# Improving a minibinder one step at a time

The target is a polymerase nucleotidyl transferase domain-containing protein from Bacteria.

Target sequence: MGTKHQIFPTKELLDQNRSEIREICRRYAVHSLRLFGSIALGKGHRDSDIDILVRFKRPVGFFHLVRLERELSKLLGVTVDLVTEKSLSPYIRTQVMASSRVLYESA

Starting binder sequence: QEDSYRDLKRAAFDLLDARDNGLDVELTLTPSARPKTVREAMEEADRDATMIGYSANTLTITVGDNTYTFRWSRRRR

Every structure and every verdict on binding below was computed, not measured at the bench, so whether any of these designs really binds is unknown.

## Helix 1 beside Arg70

The first step made one mutation in the binder's helix 1, p.Phe13Trp, and the new design was superior by the score. In the starting design, Phe13 rested against the target's Arg70. Trp13 kept that contact, added Glu69 and Ser73, and formed a hydrogen bond to Glu69. A likely reason is that tryptophan is larger than phenylalanine and has a polar N-H group, so it could cover more of this mixed, partly charged surface. The Trp13 design became the parent.

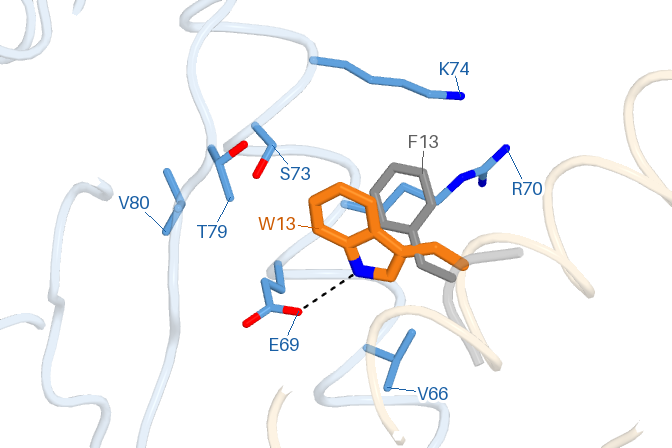
Close-up of p.Phe13Trp with the old side chain in gray, the new one in orange and the target's residues, including Glu69, Arg70 and Ser73, in blue. Only one of the repeated predictions is pictured each time, with dashes for its possible hydrogen bonds; the description keeps to bonds found in a majority of the models.

## Helix 2 over Phe63

The next step changed helix 2 with p.Met42Phe. This mutation was disfavored by the calculation, and the parent stayed as it was. Both side chains, Met42 and Phe42, lay against the target's Phe63, so the main contact survived. Around it, the binder's Ala12 gained contact with Phe63, while Asp46 lost its hydrogen bond to the backbone of His64. Perhaps the stiffer aromatic ring fitted less easily here than flexible methionine, at a small cost to its neighbors.

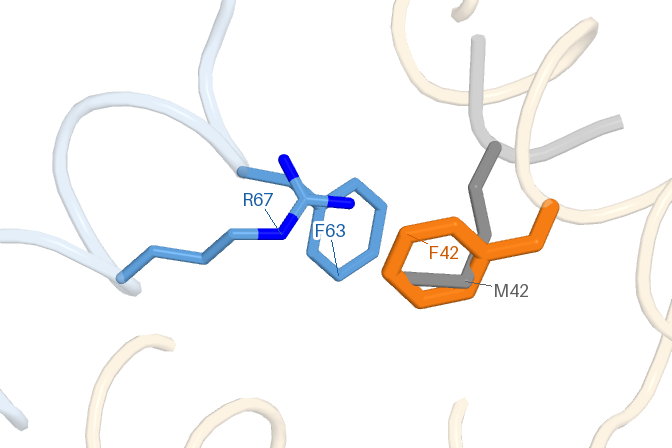
Close-up of p.Met42Phe beside the target's Phe63 and Arg67.

## Position 9 and its neighbors

Three mutations came together in the following step: p.Lys9Arg/p.Asp17Gln in helix 1 and p.Ala45Asp in helix 2. The combination was inferior by the score. Arg9 kept its salt bridges with the target's Glu69 and Asp81 but lost the hydrogen bond to the backbone of Leu82. Gln17 kept only a hydrogen bond to Arg70, where Asp17 had made salt bridges with Arg70 and Lys74. Asp45 no longer touched Phe63, as Ala45 had. Nearby, Asp46 shifted from Phe63 toward Phe62, and Ile52 lost its contact with Phe62. The loss of negative charge at position 17, facing two basic residues, may have contributed, but the step can't separate the three changes.

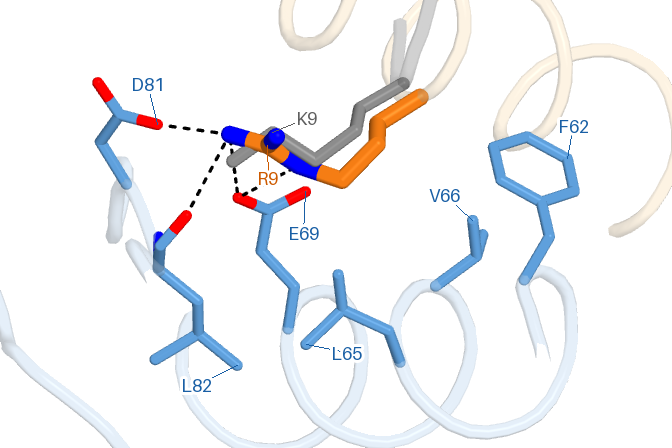
Close-up of p.Lys9Arg among target residues including Phe62, Glu69, Asp81 and Leu82.

Helix 1 then took three mutations at once, p.Lys9Met/p.Ala12Gly/p.Asp20Glu, and this time the calculation favored the variant, which became the parent. Met9 gave up both salt bridges and the backbone hydrogen bond of Lys9, but lay against the target's Leu65, Val66 and Glu69. Gly12 kept only a faint contact with Phe62 and Val66. Glu20 paired with both Arg70 and Lys74, whereas Asp20 had reached only Arg70; Asp17, in turn, let go of Lys74. Tyr5 moved off Phe62 to Val83 and Ser87, and formed a hydrogen bond to the backbone of Leu82. One plausible reading is that glutamate's extra length helped it serve two basic residues, though no single mutation can be credited.

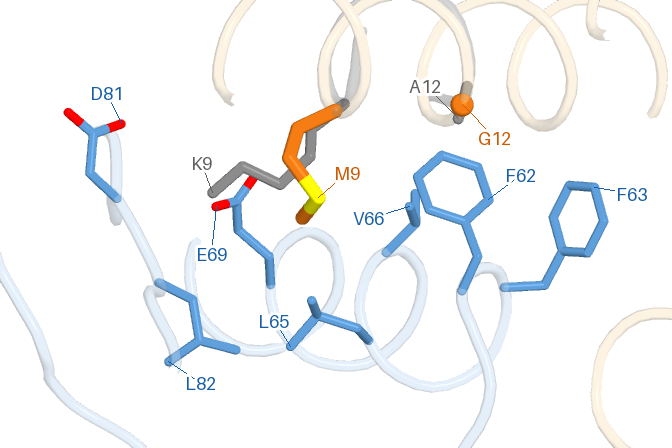
Close-up of p.Lys9Met and p.Ala12Gly near target residues including Phe62, Leu65, Val66 and Glu69.

## Helix 1 and strand 3 around Phe62 and Phe63

The next step combined p.Leu8Phe/p.Asp17Asn in helix 1 with p.Leu59Ile in strand 3, and was far inferior by the score. Phe8 still touched the target's Phe62, as Leu8 had. Asn17 replaced a salt bridge to Arg70 with a hydrogen bond, and Ile59 kept Phe62 but lost Phe63. Ile52 also lost Phe62. Some contacts were gained, among them a salt bridge from Asp46 to the target's Arg67, so the contacts alone don't account for so large a drop. Swapping a charged group for a neutral one opposite Arg70 is one possible contributor.

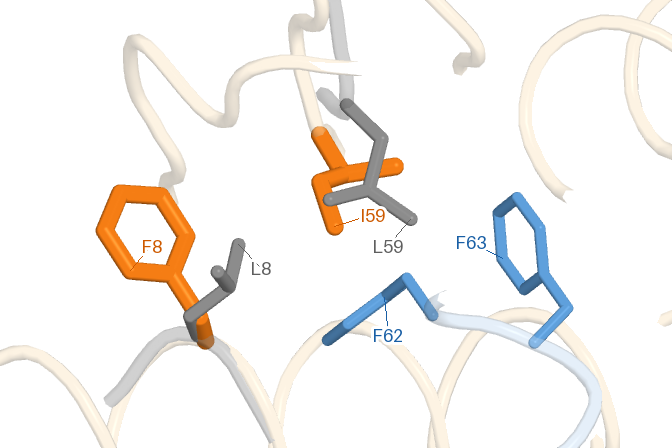
Close-up of p.Leu8Phe and p.Leu59Ile beside the target's Phe62 and Phe63.

Another triple followed, p.Tyr5Met/p.Met42Phe/p.Leu59Thr, spread over helix 1, helix 2 and strand 3. The calculation strongly disfavored it. In the parent, Tyr5 formed a hydrogen bond to the backbone of Leu82 and touched Val83 and Ser87, Met42 lay on Phe63, and Leu59 touched both Phe62 and Phe63. The model couldn't place the variant dependably, so its new contacts can't be read. Methionine has no hydroxyl group with which to replace tyrosine's hydrogen bond, which may be part of the cause.

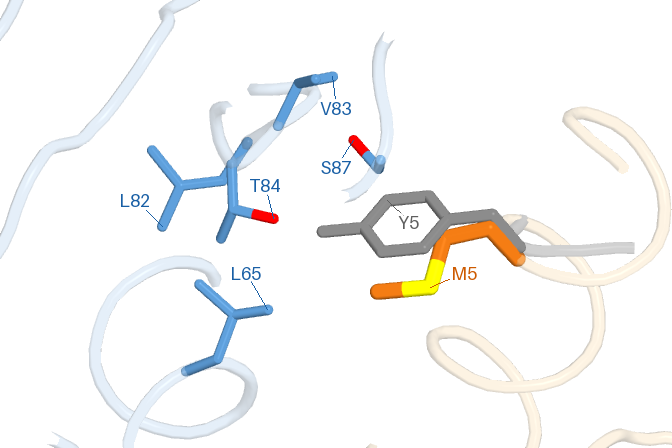
Close-up of p.Tyr5Met near target residues including Leu82, Val83 and Ser87.

A single strand 3 mutation came next, p.Ile61Arg, and it was far inferior by the score. Ile61 had rested against the target's Phe63. With arginine there, the prediction no longer settled on a reliable docked arrangement. Because nothing else changed, the drop belongs to this mutation; a likely reason is that a long, charged side chain is a poor partner for a nonpolar aromatic ring in this crowded spot.

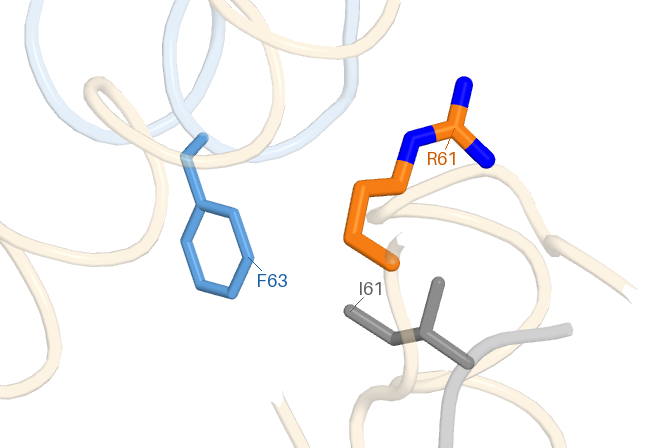
Close-up of p.Ile61Arg by the target's Phe63, with the variant laid onto the earlier design's pose.

## Helix 1 from end to end

The next step put three mutations into helix 1, p.Met9Ile/p.Leu15Lys/p.Glu20Gln. Together they were strongly disfavored by the calculation. The parent's Met9 touched Leu65, Val66 and Glu69, its Leu15 touched Phe63, and its Glu20 made salt bridges with Arg70 and Lys74. No trustworthy binding arrangement was predicted for the variant. Glutamine is neutral and can't form those salt bridges, which may have weakened the predicted binding, but the three effects remain tangled.

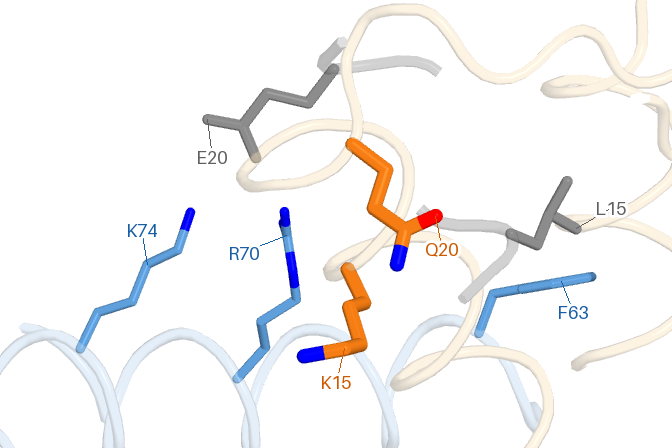
Close-up of p.Leu15Lys and p.Glu20Gln near the target's Phe63, Arg70 and Lys74, with the variant laid onto the earlier design's pose.

## A loop, the N-terminus and strand 4

Position 37 lies in a loop of the binder, away from the target. Its mutation, p.Thr37Glu, was far inferior by the score. Neither Thr37 nor Glu37 made a lasting contact with the target, so the interface offers no explanation for the result.

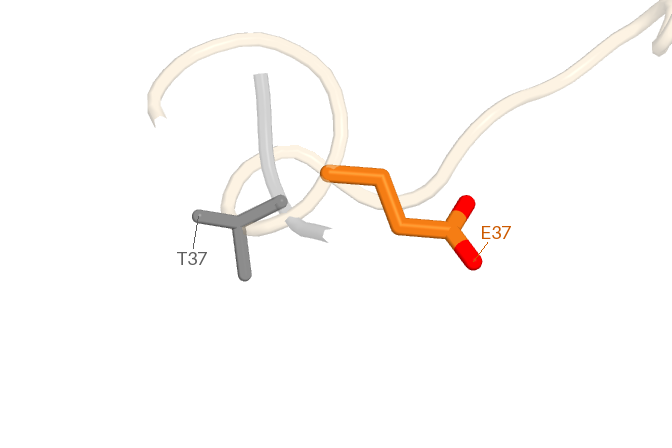
Close-up of p.Thr37Glu, where no target residue is close enough to be drawn.

Two more peripheral positions changed next: p.Gln1Ser at the N-terminus and p.Phe70Leu in strand 4. The pair was favored by the calculation and became the parent. Neither Gln1 nor Ser1 touched the target. Phe70 had made no steady contact either, while Leu70 just grazed the target's Phe63. That slight contact explains little, and the step doesn't show which mutation mattered.

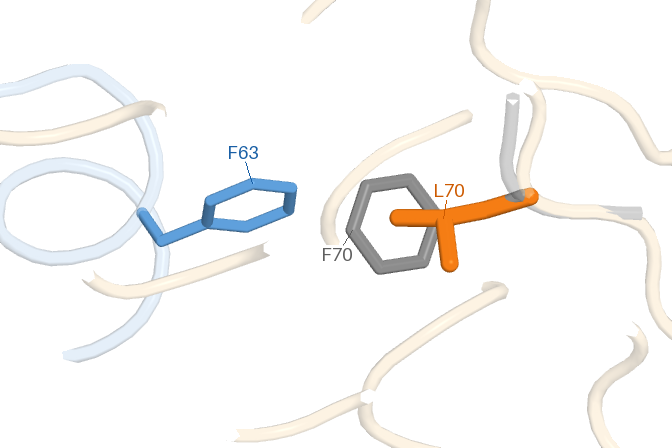
Close-up of p.Phe70Leu near the target's Phe63.

## Both helices again

The next step returned to helix 1 with p.Leu8Ala/p.Glu20Phe, and the pair was far inferior by the score. Leu8 had covered the target's Phe62, and Glu20 had bridged Arg70 and Lys74. The variant had no dependable modelled pose. Phenylalanine carries no charge to answer those two basic residues, a possible reason that also fits the earlier glutamine at position 20.

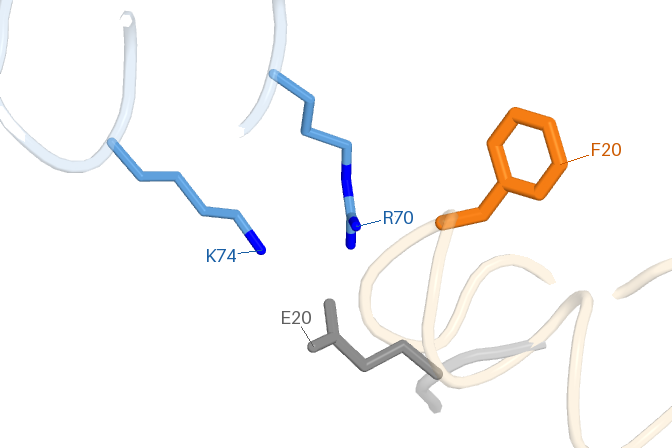
Close-up of p.Glu20Phe near the target's Arg70 and Lys74, with the variant laid onto the earlier design's pose.

Then came p.Met9Val/p.Asp17Trp in helix 1 with p.Asp46His in helix 2, a set strongly disfavored by the calculation. In the parent, Met9 touched Phe62, Leu65, Val66 and Glu69; Asp17 paired with Arg70; and Asp46 touched Gly61 and Phe63 while forming hydrogen bonds to the backbone of Phe62, Phe63 and His64. How the variant would sit could not be predicted with confidence. Tryptophan's lack of negative charge opposite Arg70 may have hurt, as with the other neutral residues tried at position 17.

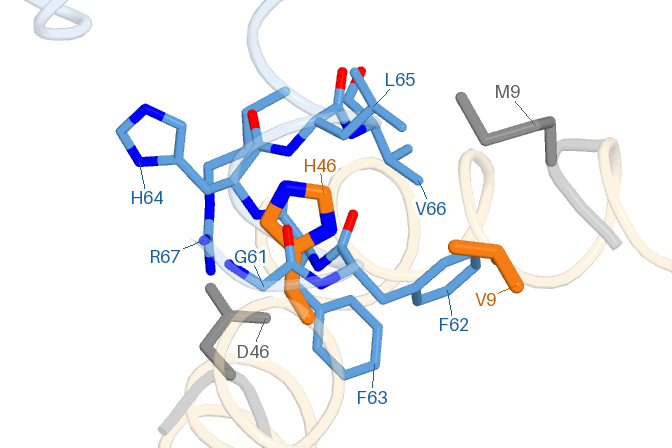
Close-up of p.Met9Val and p.Asp46His near target residues including Phe62, Phe63, His64 and Val66, with the variant laid onto the earlier design's pose.

The following step paired p.Ala45Asn in helix 2 with p.Leu70Val in strand 4, and was far inferior by the score. Ala45 had rested on Phe63, and Leu70 had just reached the same ring. The model lost its grip on the docked arrangement. Asparagine's polar side chain may suit the nonpolar Phe63 poorly, though the change at position 70 could also have contributed.

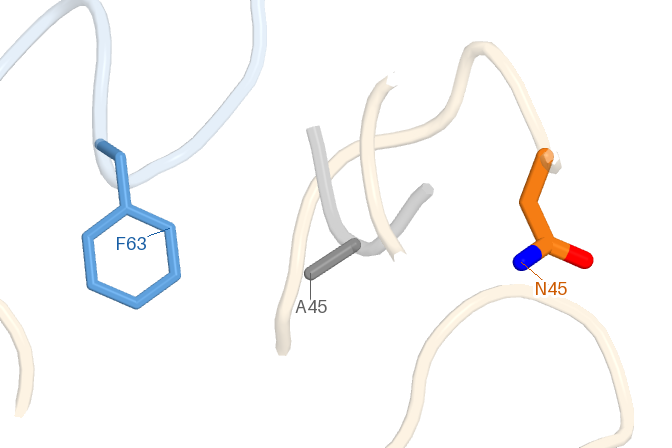
Close-up of p.Ala45Asn near the target's Phe63, with the variant laid onto the earlier design's pose.

Position 45 was then changed alone, by p.Ala45Tyr, and the calculation strongly disfavored it. Ala45 had touched Phe63; for Tyr45, no reliable placement emerged. Here the result does belong to one mutation, and the probable reason is size: tyrosine is far bulkier than alanine.

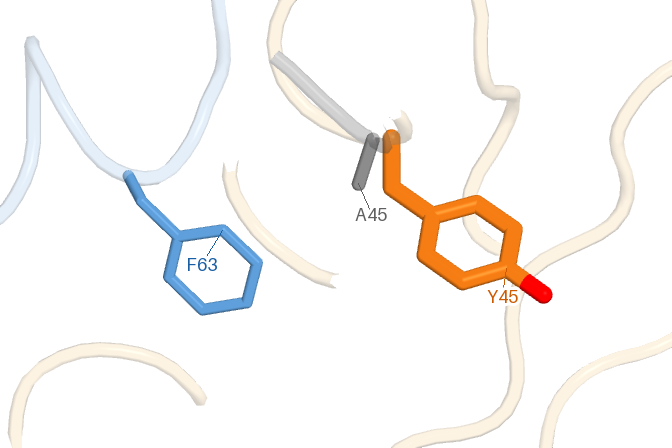
Close-up of p.Ala45Tyr near the target's Phe63, with the variant laid onto the earlier design's pose.

The next combination was p.Asp17Tyr/p.Asp46Glu/p.Leu70Ile, across helix 1, helix 2 and strand 4. It was far inferior by the score. At stake were Asp17's salt bridge with Arg70, Asp46's hydrogen bonds to the backbone of Phe62, Phe63 and His64, and Leu70's light touch on Phe63. The variant's pose was too uncertain to show what replaced them. Glutamate keeps the charge of aspartate but is longer, so it may not have fitted the same site.

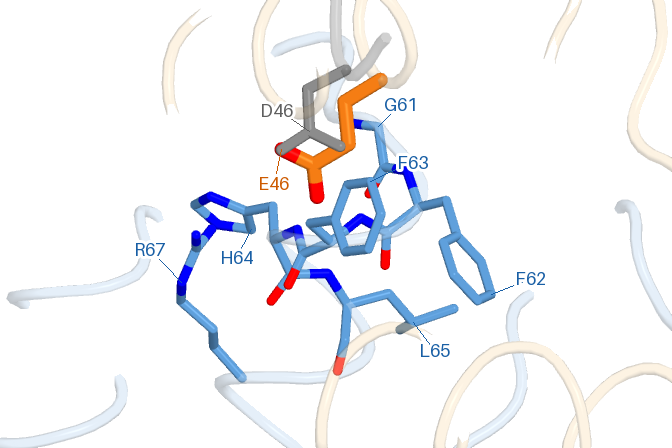
Close-up of p.Asp46Glu near target residues including Gly61, Phe62, Phe63 and His64, with the variant laid onto the earlier design's pose.

Helix 1 changed once more with p.Trp13Asp/p.Leu16Asp, a pair strongly disfavored by the calculation. Trp13 had covered Glu69, Arg70 and Ser73, while Leu16 had covered Val66, Arg67 and Arg70. Again, no firm pose was predicted. Aspartate is much smaller than either residue and can't supply the same nonpolar surface, which may explain the loss.

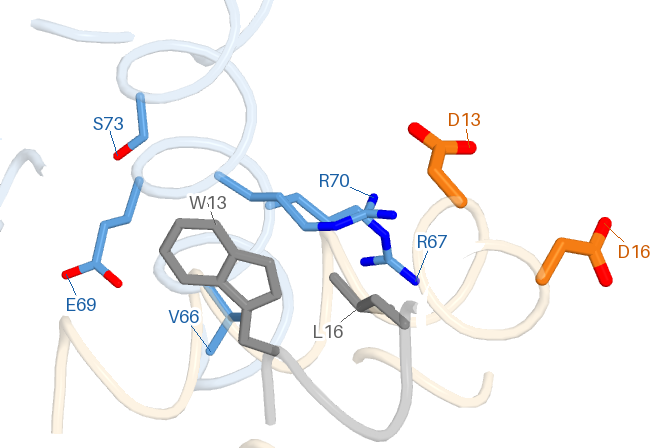
Close-up of p.Trp13Asp and p.Leu16Asp near the target's Val66, Arg67, Glu69, Arg70 and Ser73, with the variant laid onto the earlier design's pose.

## The finished interface

The best design overall was the parent set by p.Gln1Ser/p.Phe70Leu, which also carried p.Phe13Trp and p.Lys9Met/p.Ala12Gly/p.Asp20Glu. It was far superior by the score to the starting design.

Final binder sequence: SEDSYRDLMRAGWDLLDARENGLDVELTLTPSARPKTVREAMEEADRDATMIGYSANTLTITVGDNTYTLRWSRRRR

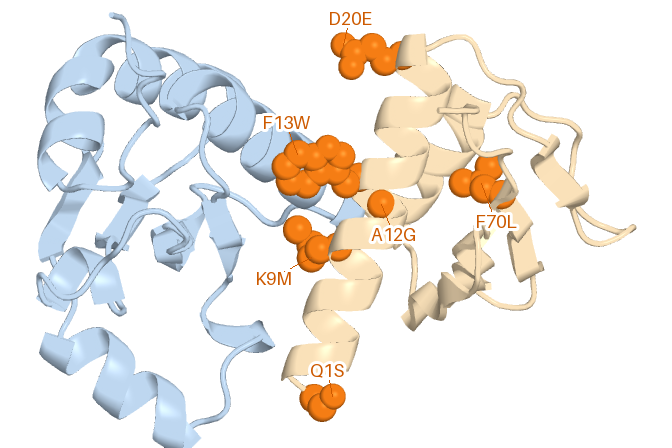
The whole final complex, with the target in pale blue, the binder in pale orange and the side chains that differ from the start shown as orange spheres.

## What this target wants from a binder

The predictions favor a nonpolar surface over the target's Phe62 and Phe63, built from Leu8, Leu15, Met42, Ala45, Ile52, Leu59 and Ile61. The clearest evidence is at three positions changed alone: 42 preferred methionine to phenylalanine, 45 preferred small alanine to tyrosine, and 61 preferred isoleucine to arginine.

Along helix 1, a broad aromatic residue at position 13 is favored, and tryptophan earned that place by itself. Beside it, acids at 17 and 20 suit the basic Arg70 and Lys74. Every neutral replacement there lost, but always in company, so that lesson is tentative. The same caution applies to keeping Met9, Leu16 and Tyr5, and to keeping Asp46, whose hydrogen bonds reach the target's backbone.

What to avoid, then, is charge or excess bulk against Phe63 and the loss of negative charge near Arg70. Residues far from the target also deserve care: p.Thr37Glu was costly by the score without touching it.